Reading the interface between a nanobody and CheW

The starting design is a nanobody (VHH) of 118 residues, modelled against one side of the chemotaxis protein CheW from Bacillota. The structures and every effect on binding described here come from computational prediction, with nothing measured at the bench.

Target sequence: MKRIVIFGLGSELYGMDIYELQEIIRMVEITRIPKAPSFIEGVINLRGKVIPIIDLKKKFGIVGDENSSERRIIVANIGEQKAGLIVDHVSEVTTVRDEDIEQPPAVLGLESRFISGLAKLGERIVILLKADEILNAMEKKELKNLSEEETNDEASQNI

Starting nanobody: EVQLQESGGGLVQAGGSLRLSCAASGSNGIIEDMGWYRQAPGKQREVVAVIFLSGIPVYVDSVKGRFTISRDNAKNTVYLQMNSLKPEDTAVYYCNVDPLNYNGGDEWGKGTLVTVSS

Modelled complex:
């Protein structure tokens, strides 16, 4: 059994295990960071913590409305860091049985390792994400460096 | 350390309403996520609604438009207003909380029984 939050990106439904998220918040002003990696929209201050923000539609190359009032930020664990994920809307929460989750098609290959499965919910298909796999190893390193750069100098991170 | 007390269950005719409440005591801080879950006879426990610290609610599709989750942060209390009740809503209802300073999700209250007669 998994408890998932269902959200939209473009015309498709995605889901994430509720244990992988800390909270969902409304859109807030995002502070742009010069020379940040292209997948980073910027940062926010969430109760004293600097949280990097990722636009999932941009990350996944999905075309859709940019200015919906339904947009939300899902604060989730990505590796050892927290990041905010911009989504088009959050529609529901549900409990999914393991037998209702199919493995992703093998044809998707390694570029889609962040897809942990496809949940069948009545007539709907929900693309399940593994938050820890949304970013590859290099992107996770850049995310960590961005968080440390907000607090410290970067000189000590490389061999 | 945090104690959960569900209340408000009972027997009600189809089409009726009930209001559940769950007070979380013993916490000195803000409780992050609060939720309602239910377990019908012979079925697995399922999520009904979650409300985040931001006040944003999410619902299971089967209760949208009929149930409303809300919270009172000053009282650390979560509510579930259940309207237009159906016999399939019959279950034991549980609350759960996930505060920042302890690991939630594996502690459950005693629950409150909701029985909806046809």
């Amino acid at each position: 059994m998994k408890r998932i939050v269902i959200f939209g990106l473009g015309s498709e439904l995605y889901g994430m295990d509720i244990y992988e998220l800390q909270e969902i918040i409304r859109m807030v002003e995002i502070t742009r960071i010069p020379k940040a990696p292209s997948f980073i929209e910027g940062v926010i201050n969430l109760r004293g913590k600097v949280i990097p923000i990722i636009d999932l539609k941009k990350k996944f190359g999905i075309v859709g409305d940019e200015n919906s009032s339904e947009r939300r930020i899902i604060v989730a664990n990505i590796g050892e860091q927290k990041a905010g994920l911009i989504v088009d809307h959050v529609s529901e929460v549900t409990t999914v049985r393991d037998e209702d989750i199919e493995q992703p098609p093998a044809v998707l290959g390694l570029e889609s390792r962040f897809i942990s499965g496809l949940a069948k919910l009545g007539e709907r298909i929900v693309i399940l994400l593994k938050a820890d796999e949304i970013l590859n190893a290099m992107e996770k390193k850049e995310l960590k460096n961005l968080s440390e750069e907000e607090t410290n100098d970067e000189a000590s991170q490389n061999i | 350390e945090v104690q959960l007390q569900e209340s408000g269950g009972g027997l009600v005719q189809a089409g009726g309403s009930l209001r559940l409440s769950c007070a979380a005591s013993g916490s000195n801080g803000i409780i992050e996520d609060m939720g309602w879950y239910r377990q019908a006879p012979g079925k697995q426990r399922e999520v009904v609604a979650v409300i985040f610290l931001s006040g944003i609610p999410v619902y299971v599709d089967s209760v949208k438009g009929r149930f409303t989750i809300s919270r009172d942060n000053a009282k650390n209390t979560v509510y579930l207003q259940m309207n237009s009740l159906k016999p399939e809503d019959t279950a034991v209802y549980y609350c759960n909380v996930d505060p920042l300073n302890y690991n939630g999700g594996d502690e459950w209250g005693k629950g409150t029984l909701v029985t909806v007669s046809s």

Residues are numbered sequentially along each chain, with no antibody numbering scheme. The nanobody meets CheW mainly through CDR2 and nearby framework. Its Phe52, Ser54 and Ile56 lie against the target stretch from Leu21 to Arg26, while its Tyr59 and Val60 form backbone hydrogen bonds with Val93 on another target strand. Among its other framework residues, Tyr37 rests on target Arg3, Val47 lies along target Val93 to Thr95, and Lys64 forms a salt bridge with target Glu92.

Each candidate is made from and compared with the reference, the best design so far. All mutations are in the nanobody.

The first candidate combines p.Glu32Tyr and p.Tyr59Leu. Glu32, in CDR1, sits near the like charge of target Glu23, and Tyr59 makes its backbone bond with target Val93. Predicted binding is greatly reduced, and no reliable pose emerges. Removing a repulsion might be expected to help, but the bulky tyrosine may not fit, or CDR2 may need the ring at position 59. The pair cannot tell us which.

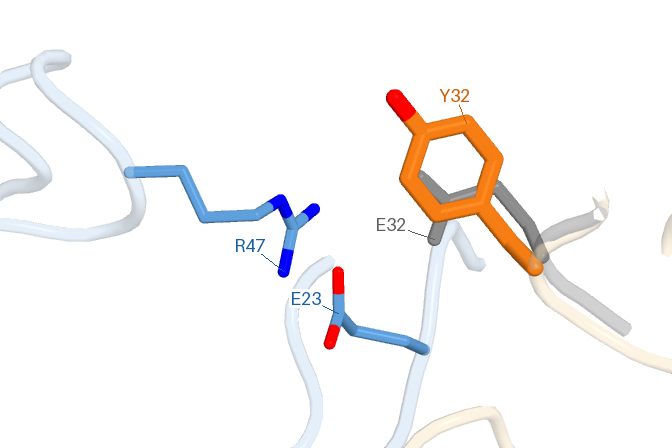
p.Glu32Tyr overlaid on the reference pose near target Glu23 and Arg47, with the old side chain gray, the new one orange and target residues blue. Dashes in these pictures mark polar contacts in a single prediction; the text counts only contacts that most of the models share.

Next come p.Ser54Asn and p.Ile56Ser, both in CDR2. Ser54 hydrogen-bonds to the backbone of target Ile24 and touches Ile25, while Ile56 packs against target Ile24, Ile25, Arg26 and Arg72. This candidate ranks far lower and cannot be placed with confidence. Enlarging a small hydrogen-bonding residue and stripping away a hydrophobic one could each disturb the fit to this strand.

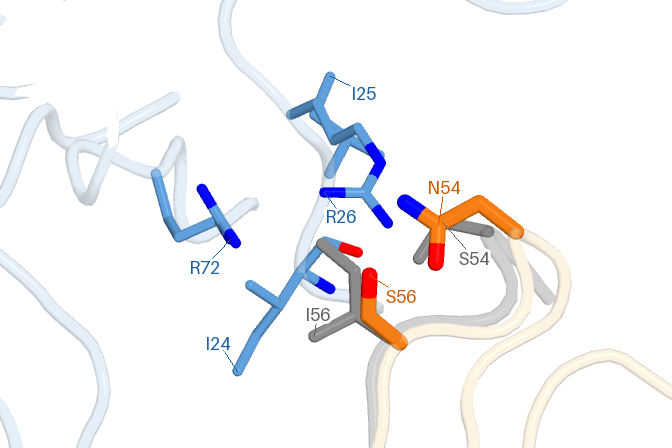
p.Ser54Asn and p.Ile56Ser overlaid on the reference pose, with target Ile24, Ile25, Arg26 and Arg72.

Another pair is p.Phe52Gly with p.Val58Arg. The Phe52 ring lies on target Leu21, Glu23 and Ile24, and Val58 touches target Val93. The result is expected to be a much weaker binder, with an uncertain pose. Glycine gives up the whole ring and arginine brings a long, charged chain to a nonpolar contact, so either could be responsible.

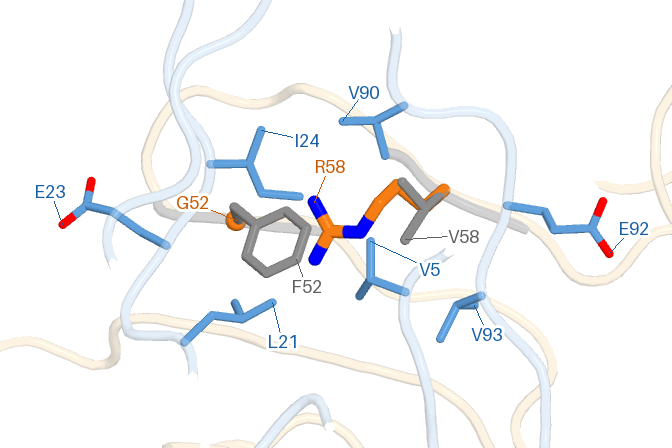
p.Phe52Gly and p.Val58Arg overlaid on the reference pose, among target residues including Leu21, Ile24 and Val93.

The same two positions change in p.Phe52Tyr and p.Val58Tyr, which replace the ring on target Leu21, Glu23 and Ile24 and the valine on target Val93. Predicted binding is sharply reduced, again without a dependable pose. Position 52 gains only a hydroxyl, whereas position 58 grows considerably. Crowding at either is plausible.

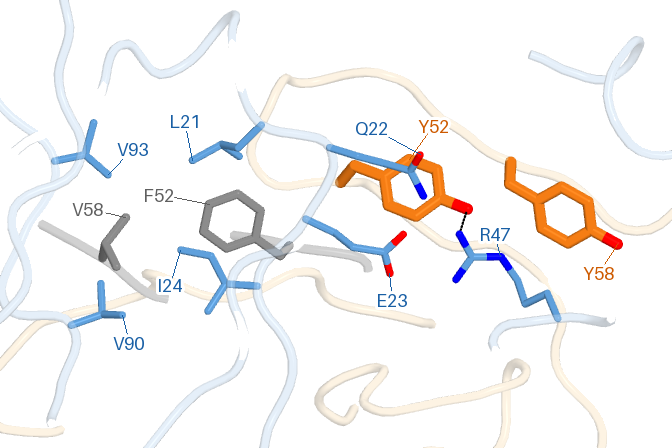
p.Phe52Tyr and p.Val58Tyr, with target residues including Leu21, Glu23, Ile24, Val90 and Val93.

The following candidate joins p.Val58Ile, at the contact with target Val93, to p.Gly105Trp, at a CDR3 position with no consistent target contact. It ranks far below the reference, and its placement is unresolved. Isoleucine adds just one carbon, which could matter in a tight space. Tryptophan in place of glycine could also reshape CDR3, so the loss cannot be assigned to position 58.

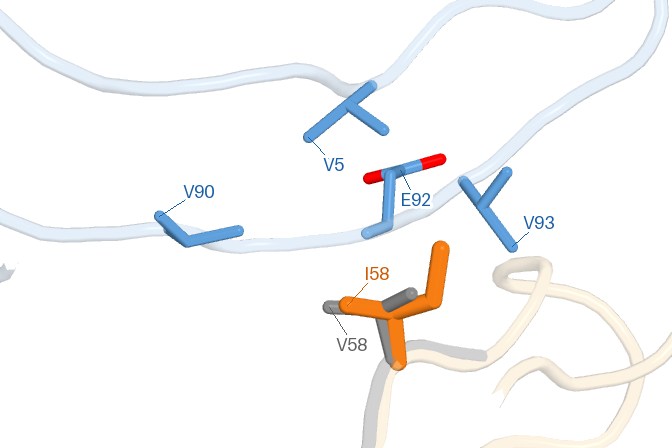
p.Val58Ile overlaid on the reference pose, with target Val5, Val90, Glu92 and Val93.

On its own, p.Phe52Val exchanges the ring that covers target Leu21, Glu23 and Ile24 for a short, branched side chain. A much weaker binder is predicted, with no trustworthy pose. This time the cause lies at one position. Hydrophobicity alone appears insufficient, probably because valine lacks the reach and flat surface of phenylalanine.

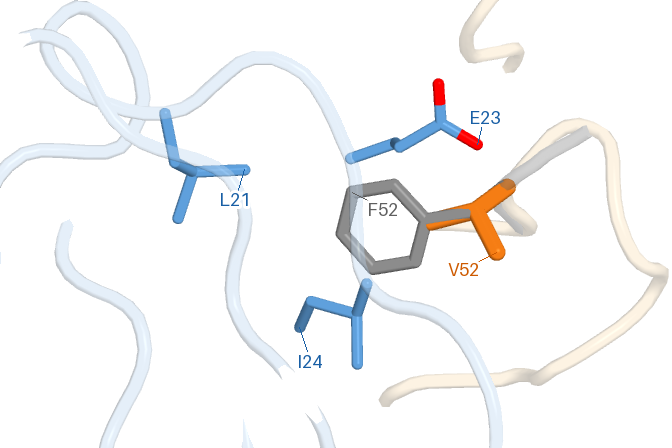
p.Phe52Val overlaid on the reference pose, with target Leu21, Glu23 and Ile24.

In the next candidate, p.Tyr59Met alters the residue whose backbone bonds to target Val93, and p.Gly105Leu alters the CDR3 glycine that has no regular contact. Predicted binding is heavily reduced, and the complex is poorly defined. Methionine can make the same backbone bond in principle, so the trouble may lie in the nanobody's own shape, through loss of either the ring or the flexible glycine.

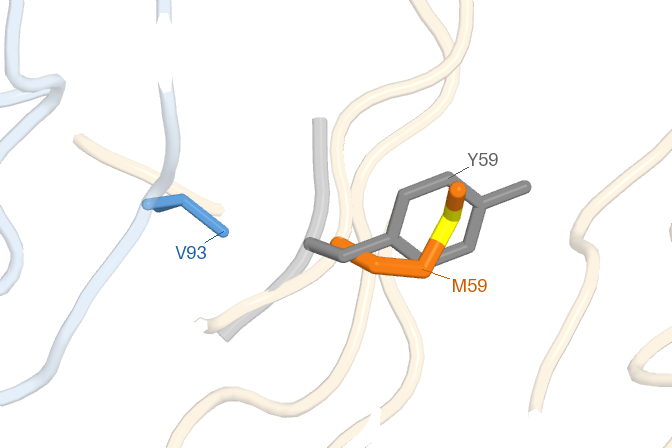
p.Tyr59Met overlaid on the reference pose beside target Val93.

The mutation p.Asp33Asn replaces a CDR1 residue that only grazes target Gln22. Predicted binding is greatly improved, and this candidate becomes the reference. Asn33 also just grazes Gln22, so its contacts do not explain the gain. Electrostatics may: asparagine keeps roughly the shape of aspartate but removes a negative charge facing an acidic region that includes target Glu20 and Glu23.

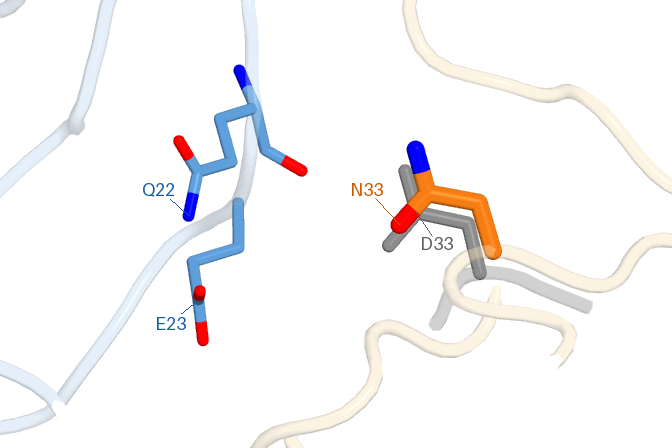
p.Asp33Asn, with target Gln22 and Glu23.

With Asn33 in place, p.Glu32Asp shortens the neighboring residue, which in this reference brushes target Gln22. Predicted binding is essentially unchanged, and the mutation is not kept. Asp32 has no lasting contact, while nanobody Val60 regains its backbone bond with target Val93. With the charge preserved, the marginal touch on Gln22 seems to be worth little.

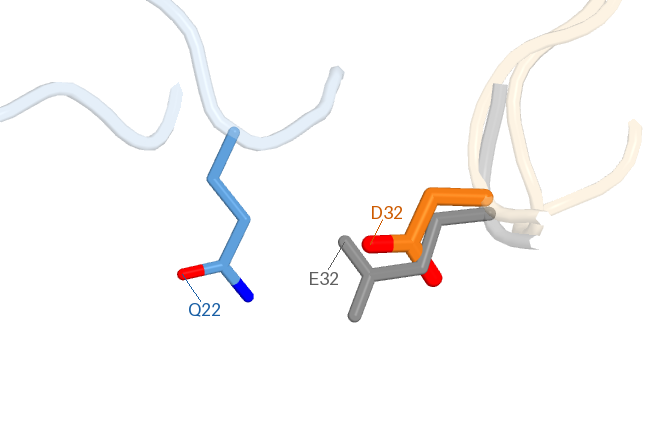
p.Glu32Asp beside target Gln22.

A further pair is p.Tyr59Asp and p.Asp98Gly. Tyr59 holds its backbone bond to target Val93, and Asp98, in CDR3, lightly touches target Ile18 and Tyr19. The candidate ranks much lower. Asp59 keeps the bond, but Gly98 loses touch with the target. Elsewhere in the nanobody, Glu32 gains packing on target Gln22, Val58 gains it on target Val90 and Glu92, and Lys64 stops packing on Glu92. An added negative charge near Glu92 or a looser CDR3 might account for the drop, although neither is tested separately.

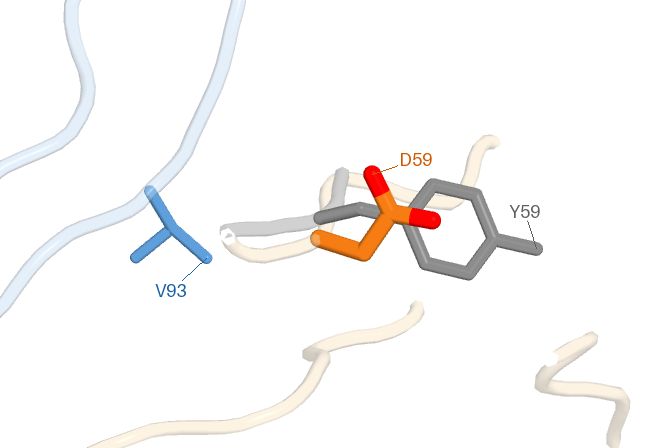
p.Tyr59Asp beside target Val93.

Also in CDR3, p.Asn101Asp changes a residue with no persistent target contact. It ranks about level with the reference, which stays in place. Asp101 skims target Tyr19, and nanobody Leu100 now packs against target Ile18 and Leu21. These contacts bring no net predicted benefit, and the position may be peripheral enough to tolerate a charge.

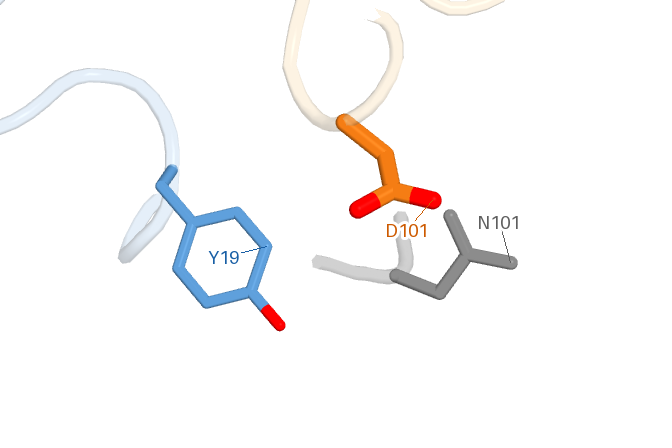
p.Asn101Asp beside target Tyr19, with the reference nanobody overlaid on the candidate's pose.

Now p.Ile56Ser appears alone, replacing the side chain that rests on target Ile24, Ile25 and Arg26. Predicted binding is severely reduced, and no convincing pose is found. A small, polar serine probably cannot cover the isoleucines and the hydrocarbon part of the arginine as Ile56 does.

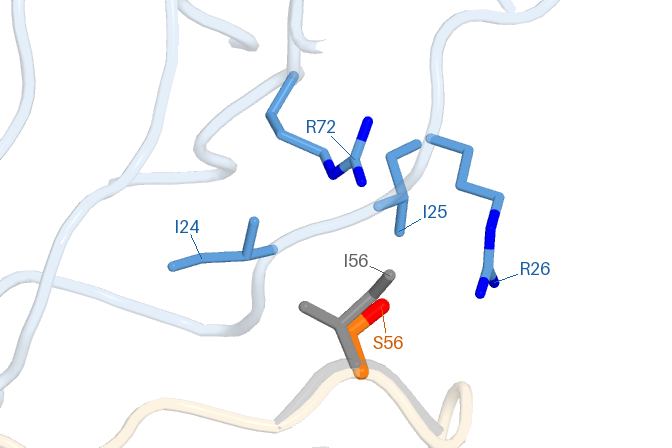
p.Ile56Ser overlaid on the reference pose, with target Ile24, Ile25, Arg26 and Arg72.

Its earlier partner, p.Ser54Asn, changes the serine that bonds to the target Ile24 backbone and touches Ile25. This too is expected to be a far weaker binder. Yet Asn54 retains both interactions, and nanobody Val58 adds packing on target Val90 and Glu92. The contacts do not account for the loss, though the larger amide may strain a snug turn. Each half of the earlier pair is therefore unfavorable by itself.

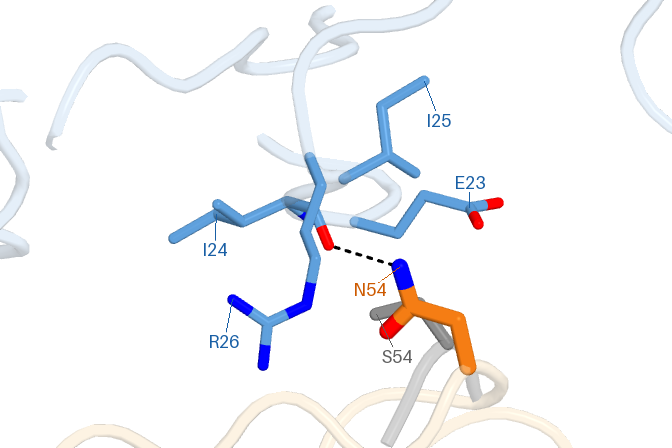
p.Ser54Asn, with target Glu23, Ile24, Ile25 and Arg26.

Then p.Asn33Ile is combined with p.Asn103Asp. Asn33 is barely in reach of target Gln22, and Asn103, in CDR3, makes no stable contact. Predicted binding is improved, and the candidate becomes the reference with both mutations. Ile33 packs against target Ile18, while Asp103 still has no steady partner. Nanobody Glu32 now packs on and hydrogen-bonds to target Gln22, and Val58 reaches target Val90. Isoleucine keeps position 33 neutral and adds a hydrophobic contact, which is a plausible explanation, but a contribution from Asp103 cannot be excluded.

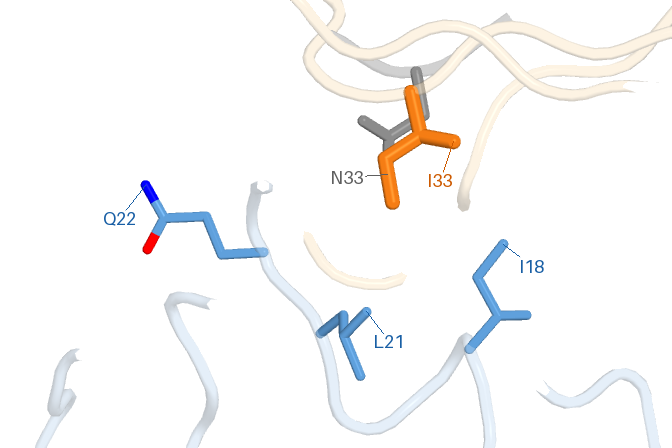
p.Asn33Ile, with target Ile18, Leu21 and Gln22.

On this background, p.Phe52Asn replaces the ring lying against target Glu23 and Ile24. The candidate ranks far lower and has no well-defined pose. Asparagine is smaller and polar, so, like valine, it probably fails to supply the broad packing surface of phenylalanine.

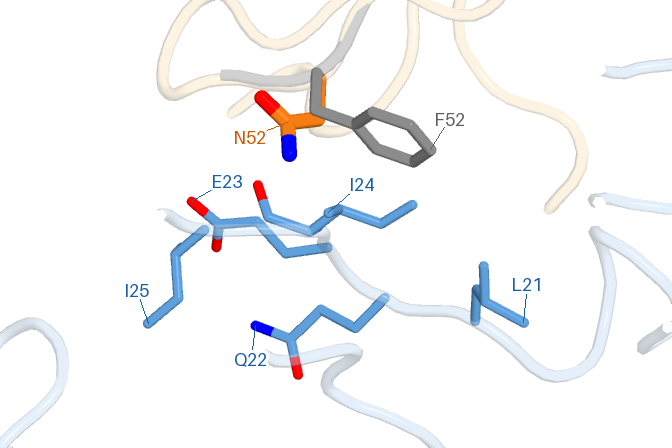
p.Phe52Asn overlaid on the reference pose, with target Leu21 through Ile25.

The best design overall is the candidate with Ile33 and Asp103, which differs from the start by p.Asp33Ile and p.Asn103Asp. It ranks far higher than the starting nanobody, and its interface is predicted with confidence.

Final nanobody: EVQLQESGGGLVQAGGSLRLSCAASGSNGIIEIMGWYRQAPGKQREVVAVIFLSGIPVYVDSVKGRFTISRDNAKNTVYLQMNSLKPEDTAVYYCNVDPLNYDGGDEWGKGTLVTVSS

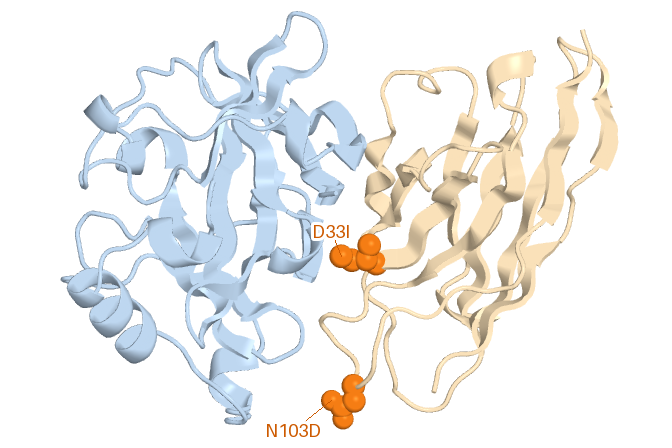
The whole final complex, with CheW pale blue, the nanobody pale orange and side chains that differ from the start as orange spheres.

Against this face of CheW, the predictions favor a CDR2 that fits closely along target Glu23 to Arg26. That means phenylalanine at nanobody position 52, a small hydrogen-bonding serine at 54 and a hydrophobic isoleucine at 56. Along the target strand from Val90 to Thr95, the best design retains nanobody Val47, Val58, Lys64 and the backbone bonds of Tyr59 and Val60. Keeping Val58, Tyr59 and Gly105 is the cautious choice, although they change only in pairs and their individual importance is uncertain.

At nanobody position 33, the predictions favor an uncharged side chain, possibly best a hydrophobic one that reaches target Ile18. Aspartate is tolerated at positions 32 and 101 and accompanies a gain at 103, so negative charge need not be removed everywhere. What the predictions disfavor is aspartate at 33, a smaller side chain at 52, asparagine at 54 and serine at 56, and extra contacts nearby are no assurance that such a loss will be made up.